The target is an ArpU family transcriptional regulator.

Target sequence: MFFPEIDEKKTKANAKRKLREYPRWRRIAQDVDKQKITATYSFEPRQAHGAPSKPVERLAITRVDAESELEAIEQAVSNILEAERRKILYDKYLSNYKKSDKMIYAELCISESMYYDELEIALLAFAELYREGSLIVEKEASFYTVNE

Starting binder sequence: DSDSRKEKEANKIFKELSSALDELEDALDDLSSGSSGSSGSSGSSSSYRRIRWLFRRIYRLFTAVFKSPASRSDFAELAEKLSRLIERFKKLRQ

Co-folded model of the target and the binder:
Amino acid sequence: MFFPEIDEKKTKANAKRKLREYPRWRRIAQDVDKQKITATYSFEPRQAHGAPSKPVERLAITRVDAESELEAIEQAVSNILEAERRKILYDKYLSNYKKSDKMIYAELCISESMYYDELEIALLAFAELYREGSLIVEKEASFYTVNE
Amino acid sequence: DSDSRKEKEANKIFKELSSALDELEDALDDLSSGSSGSSGSSGSSSSYRRIRWLFRRIYRLFTAVFKSPASRSDFAELAEKLSRLIERFKKLRQ
């Protein structure tokens, strides 16, 4: 192997944490949309001159950040080569109607053991694909000598 | 039907491999022309991290190809390109 080994435990933990953020990002994007629409209709021309534009500007920036994270997560999942692994991550983390692990492997007609094996591989694949591998944790290898 | 599905999967892997190899070649070009001279520079570290990521991705894509009965001639040329880029990277590290 020409490169440091991947710390799979930490890498999977990072992937899970990022995937668990998805419903929150979705809510932020939706809530900012509702607030922006309401504010626009409620504060017509009087806001253009001396309006407290800072709240609207912060809402716009927050929305862009949330949409960017949604897109990055969705793109990473969609780029996983194996359709079953994409479906596992979608059903577990991305769907509006989250499913328990048991519901997922029952619907896929696979054993519980096979489901967890596939889920772990899918999490590592997600970590590789999300923002060019930004979630990957490399082990400190033998390259890391004492400060001598 | 299953043959058509396997061919579509192989074509997708071929495109992703070809694109990843092009990106790796570009990253090595940037490394050799710009020379990452600063020890501990985040820019230098970022360049090597991207190269490691590309190599890992390419290895995984080739592993997926070898589990499929796809045409070997198409992928042989990509494997030769990978070999050349590996040798190039080894020289840049020296």
């Amino acid at each position: 192997m020409f490169f440091p080994e991947i710390d799979e435990k930490k890498t999977k933990a990072n992937a899970k944490r990022k995937l668990r953020e998805y419903p929150r990002w979705r809510r932020i994007a939706q809530d900012v949309d509702k607030q922006k629409i309401t504010a626009t209709y409620s504060f017509e021309p009087r806001q253009a001159h001396g309006a407290p534009s800072k709240p609207v500007e912060r809402l716009a920036i927050t929305r862009v950040d949330a949409e960017s994270e949604l897109e990055a997560i969705e793109q990473a999942v969609s780029n996983i080569l194996e359709a079953e692994r994409r479906k596992i991550l979608y059903d577990k983390y991305l769907s509006n109607y989250k499913k328990s692990d048991k519901m997922i492997y029952a619907e896929l007609c696979i054993s519980e053991s096979m489901y967890y094996d596939e889920l772990e591989i899918a999490l590592l694949a997600f970590a590789e694909l999300y923002r060019e591998g930004s979630l990957i944790v490399e082990k400190e290898a033998s390259f890391y000598t004492v400060n001598e | 039907d299953s043959d058509s599905r396997k061919e579509k999967e192989a074509n997708k892997i071929f495109k992703e491999l070809s694109s990843a190899l092009d990106e790796l070649e570009d990253a090595l070009d940037d490394l050799s022309s710009g020379s990452s001279g600063s020890s501990g520079s985040s820019g230098s570290s970022s360049s090597y991290r991207r190269i490691r990521w590309l190599f890992r991705r390419i290895y995984r894509l080739f592993t997926a190809v070898f589990k499929s009965p796809a045409s070997r001639s198409d992928f042989a040329e990509l494997a030769e390109k990978l070999s050349r880029l590996i040798e190039r990277f080894k020289k840049l590290r020296q």

All structures and binding outcomes below are computer predictions, not laboratory measurements.

## Step 1: Glu16Asp, Arg57Phe, Arg60Asp

Glu16Asp in the binder's first helix, with Arg57Phe and Arg60Asp in its second, made predicted binding far weaker. The model could no longer place the binder reliably. Arg60 had formed a salt bridge with target Glu128, so aspartate probably turned an attraction into a repulsion. The other two residues had only grazed the target, though their changes may have contributed.

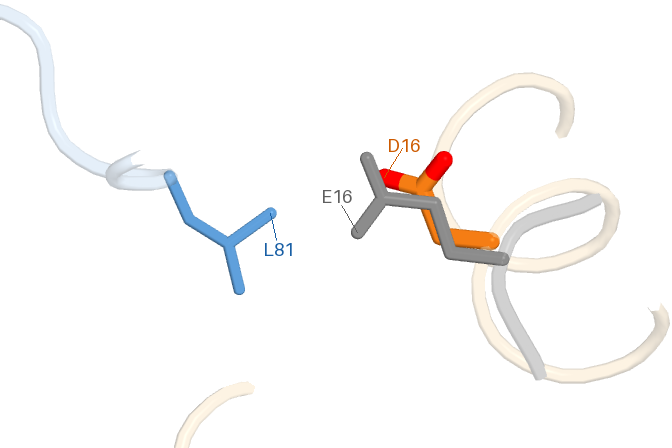
Glu16Asp near target Leu81, overlaid on the earlier pose, with the old side chain gray, the new one orange and the target blue. Throughout, dashed lines are the polar contacts of just the one model drawn; some don't hold up in repeat predictions, and the text doesn't count them.

## Step 2: Arg49Leu, Phe55Ala, Arg57Lys

With Arg49Leu, Phe55Ala and Arg57Lys in helix 2, the binder was much less likely to bind, by the model. No dependable complex emerged. Arg49 had hydrogen-bonded to the backbone of target Gly133 and Ile136, which a leucine side chain cannot do. Phe55 had rested against target Phe3, and alanine offers little surface to replace a ring.

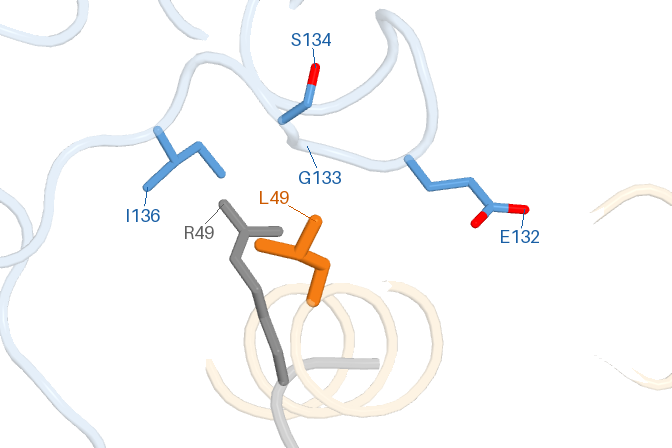
Arg49Leu beside target Glu132, Gly133, Ser134 and Ile136.

## Step 3: Arg49Tyr, Arg56Tyr, Arg60Ile

Predicted affinity fell sharply when helix 2 received Arg49Tyr, Arg56Tyr and Arg60Ile, and the binder's position became uncertain. Arg56 had made a salt bridge to target Glu138, a hydrogen bond to the Pro4 backbone and a contact with Ile6. Removing three positive charges probably suited this acidic surface poorly. The starting sequence remained the working design.

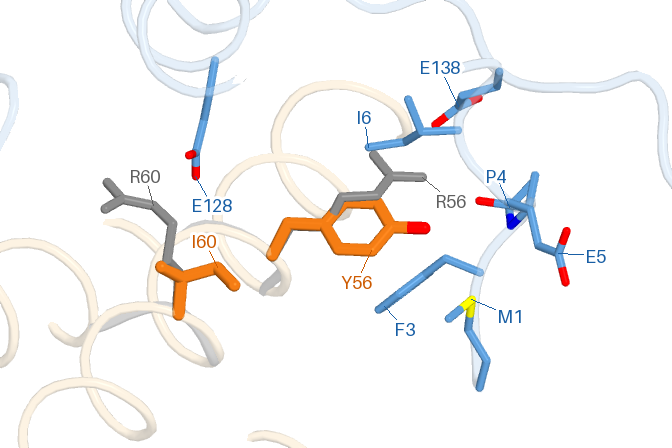
Arg56Tyr and Arg60Ile, overlaid on the earlier pose, with target Pro4, Ile6, Glu128 and Glu138.

## Step 4: Glu9Ile, Lys12Arg, Arg50Lys

Glu9Ile and Lys12Arg in helix 1, with Arg50Lys in helix 2, were predicted to strengthen binding and entered the working design. Like the lysine before it, Arg12 lay near the like charge of target Arg86, but it also leaned against Asn79 and hydrogen-bonded to the backbone of Ser78 and Asn79. Arginine's broad hydrogen-bonding tip may explain the gain, although it was not tested alone. Binder position 9 had no stable contact before or after, and Lys50 lost its predecessor's salt bridge to target Glu132.

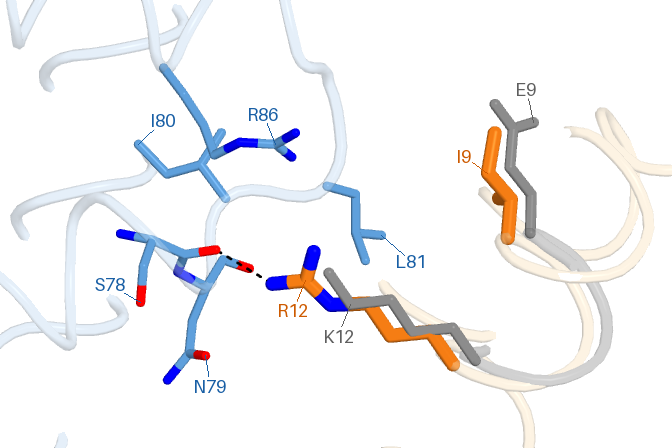
Lys12Arg and Glu9Ile with target Ser78, Asn79, Leu81 and Arg86.

## Step 5: Phe55Val, Lys90Val

Phe55Val in helix 2 and Lys90Val in helix 3 left predicted affinity about the same and were not kept. Val55 retained the contact with target Phe3 and added Met1, while Val90 lost a faint touch on target Phe2. Position 55 therefore seemed to tolerate a smaller hydrophobic side chain.

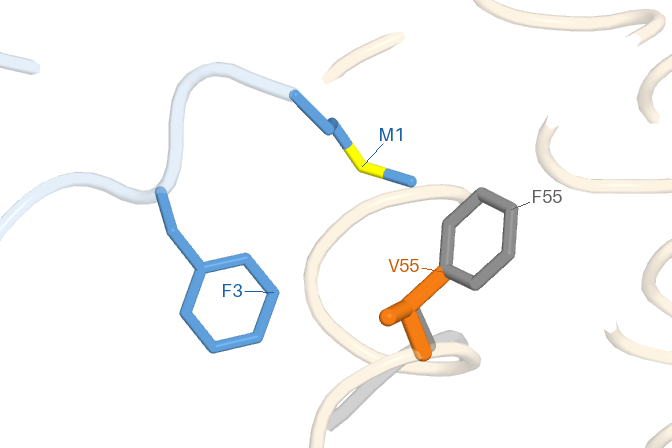
Phe55Val beside target Met1 and Phe3.

## Step 6: Arg52His, Arg56Tyr

The helix 2 pair Arg52His and Arg56Tyr greatly underperformed the working design in silico, yielding no trustworthy binding geometry. Both arginines had formed salt bridges with target Glu138 and lain along the target's N-terminal loop. Histidine is mostly neutral and tyrosine is uncharged, so lost charge pairing is a likely cause.

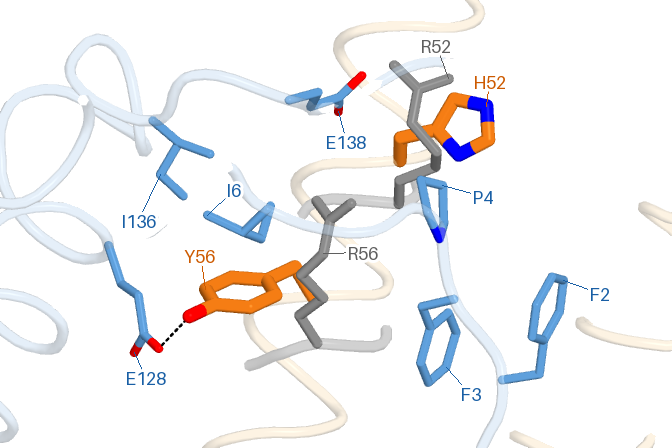
Arg56Tyr and Arg52His with target Phe3, Pro4, Ile6 and Glu138.

## Step 7: Arg52Met, Phe55Ser, Arg57Thr

Arg52Met, Phe55Ser and Arg57Thr, all in helix 2, were predicted to weaken binding severely and were discarded. The model found no convincing placement. Methionine could not reproduce the salt bridge to target Glu138, and small, polar serine was probably a poor partner for target Phe3. Arg57's backbone hydrogen bond with target Glu128 may also have mattered.

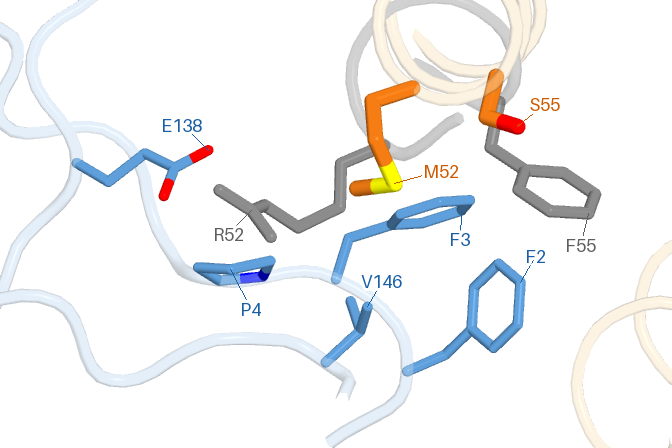
Arg52Met and Phe55Ser with target Phe2, Phe3, Pro4 and Glu138.

## Step 8: Arg12Met, Ile13Leu, Lys50Tyr

Predicted binding was weaker with Arg12Met and Ile13Leu in helix 1 and Lys50Tyr in helix 2, so the working design stood. Met12 gave up the hydrogen bonds to target Ser78 and Asn79 and merely brushed Leu81. Leu13 still met target Leu81 and Tyr50 settled against target Glu132, but binder Arg57 lost its hydrogen bond to Glu128. The added packing apparently did not repay the lost polar contacts.

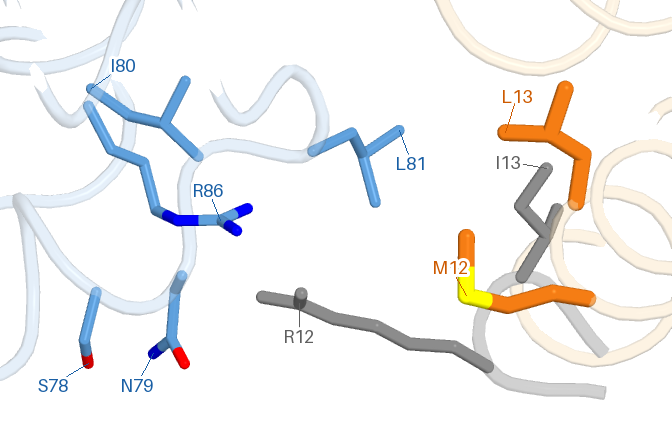
Arg12Met and Ile13Leu near target Ser78, Asn79, Leu81 and Arg86.

## Step 9: Arg52Gln, Arg60Ile, Ile86Trp

Combining Arg52Gln and Arg60Ile in helix 2 with Ile86Trp in helix 3 caused a large fall in predicted affinity, and none was retained. The complex could not be modelled with confidence. Neutral replacements could not sustain the salt bridges to target Glu138 and Glu128. Ile86 had no lasting target contact, but a bulky tryptophan might have disturbed the binder's own fold.

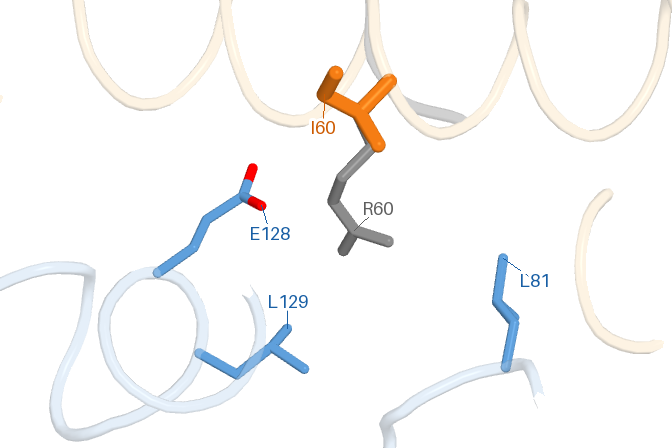
Arg60Ile, overlaid on the earlier pose, with target Leu81, Glu128 and Leu129.

## Step 10: Ile13Ala, Leu82Phe

Ile13Ala in helix 1 and Leu82Phe in helix 3 made predicted binding far stronger, and both were carried forward. Ala13 still contacted target Leu81, while position 82 of the binder remained without a steady partner. Binder Ile9 now lay against target Leu81 and Glu82, and Lys50 gained a salt bridge to target Glu132, although Arg12 let go of target Asn79. The smaller alanine may have let helix 1 seat better on the target's loop, but an indirect effect of Phe82 is also possible.

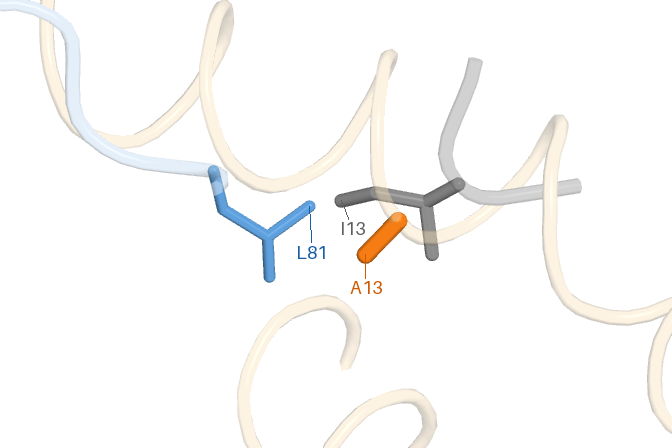
Ile13Ala beside target Leu81.

## Step 11: Glu16Trp, Trp53Lys, Ala64Trp

Glu16Trp in helix 1, with Trp53Lys and Ala64Trp in helix 2, left the binder far less likely to bind, by the model. It had no reliable bound position and was set aside. Trp53 had covered target Glu132 and Gly133 while hydrogen-bonding to the Glu128 backbone, a double role that flexible lysine would struggle to fill. The new tryptophans may also have crowded target Leu81, which Glu16 and Ala64 had only skimmed.

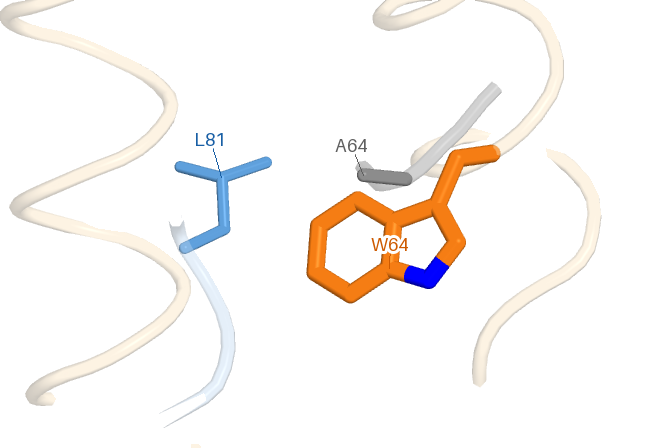
Ala64Trp, overlaid on the earlier pose, near target Leu81.

## Step 12: Glu16Gln, Ile86Val, Leu92Ile

Predicted affinity rose with Glu16Gln in helix 1 and Ile86Val and Leu92Ile in helix 3, giving a new working design. Glu16 had lightly touched target Asn79 and Leu81, whereas Gln16 hydrogen-bonded to the Asn79 backbone. An amide can donate a hydrogen bond where a carboxylate cannot, which plausibly helped. Neither helix 3 position held a stable target contact, and their share is unknown.

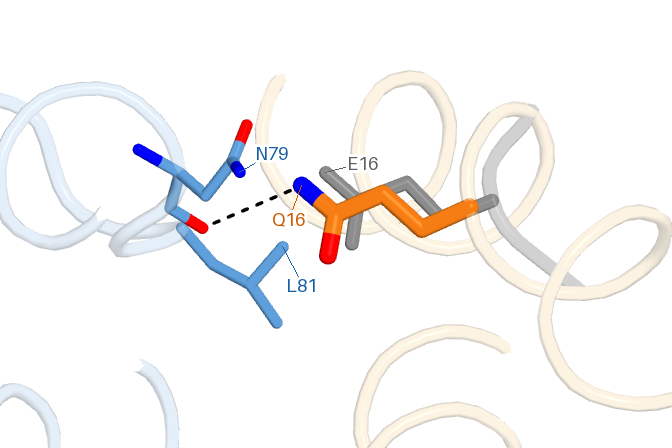
Glu16Gln with target Asn79 and Leu81.

## Step 13: Ile9Tyr, Gln16Leu, Leu61Phe

A variant with Ile9Tyr and Gln16Leu in helix 1 and Leu61Phe in helix 2 underperformed in silico by a wide margin and was dropped. All three new side chains contacted target Leu81, but Leu16 lacked the hydrogen bond to target Asn79. Binder Arg5 also lost its salt bridge to target Glu84, and Arg52 its contact with target Pro4. The larger rings may have nudged the binder out of position.

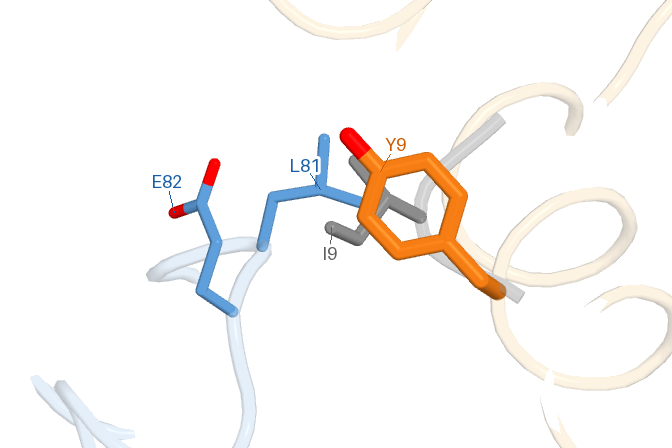
Ile9Tyr beside target Leu81 and Glu82.

## Step 14: Ala13Ser, Phe89Leu

Ala13Ser in helix 1 and Phe89Leu in helix 3 were predicted to weaken binding and were not adopted. Ser13 scarcely reached target Leu81, while binder Ile9 and Arg12 lost their packing against target Glu82 and Leu81, respectively. A hydroxyl probably suited this hydrophobic spot less well than alanine's methyl. Binder position 89 had no consistent target contact in either form.

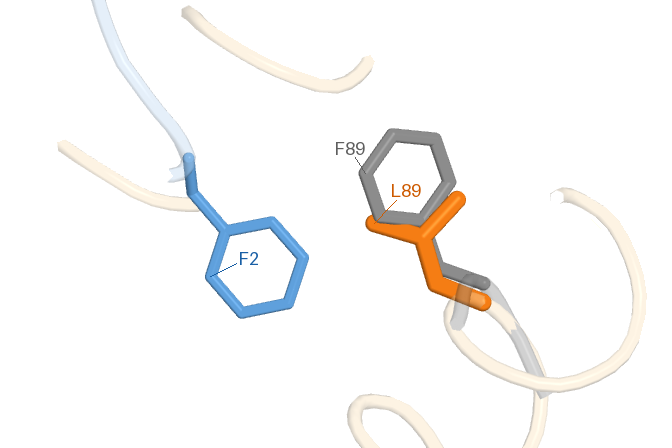
Phe89Leu with target Phe2.

## Step 15: Ala13Met, Glu23Ile, Trp53His

After Ala13Met and Glu23Ile in helix 1 and Trp53His in helix 2, predicted affinity dropped steeply, and the changes were rejected. No credible complex remained. Methionine may have been too large beside target Leu81, and histidine too small to cover target Glu132 and Gly133 as tryptophan had. Any benefit from removing Glu23's like charge near target Glu132 was masked.

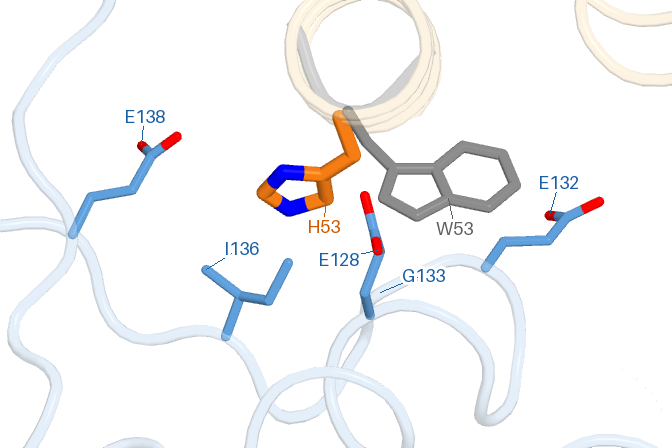
Trp53His with target Glu128, Glu132 and Gly133.

## The best design

The design from step 12 was best overall, with far stronger predicted binding than the start and a confidently modelled interface. It carried Glu9Ile, Lys12Arg, Ile13Ala, Glu16Gln, Arg50Lys, Leu82Phe, Ile86Val and Leu92Ile.

Final sequence: DSDSRKEKIANRAFKQLSSALDELEDALDDLSSGSSGSSGSSGSSSSYRKIRWLFRRIYRLFTAVFKSPASRSDFAELAEKFSRLVERFKKIRQ

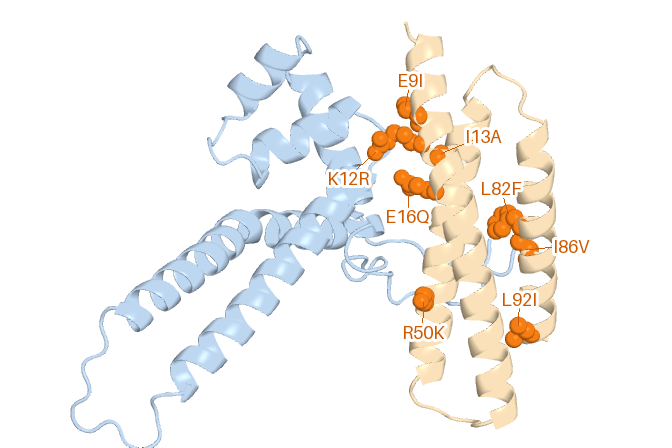
The final complex, with the target pale blue, the binder pale orange and side chains that differ from the start as orange spheres.

## What this target wants

Because changes came in groups, preferences at single positions are inferences. On binder helix 2, the predictions favored positive charge: arginines at 49, 52 and 56 for target Glu138 and nearby loop backbone, Lys50 for target Glu132, and Arg60 for target Glu128. They also favored Trp53 over target Glu132 and Gly133, and phenylalanine or valine at 55 against target Phe3.

Around target Leu81, the predictions favored aliphatic binder residues, namely Ile9, Leu61 and a small Ala13, with Arg12 and Gln16 donating hydrogen bonds to the backbone of target Ser78 and Asn79. They argued against removing the salt-bridging arginines at 49, 52, 56 and 60, replacing Trp53, making position 13 polar or large, and surrounding target Leu81 with aromatic rings.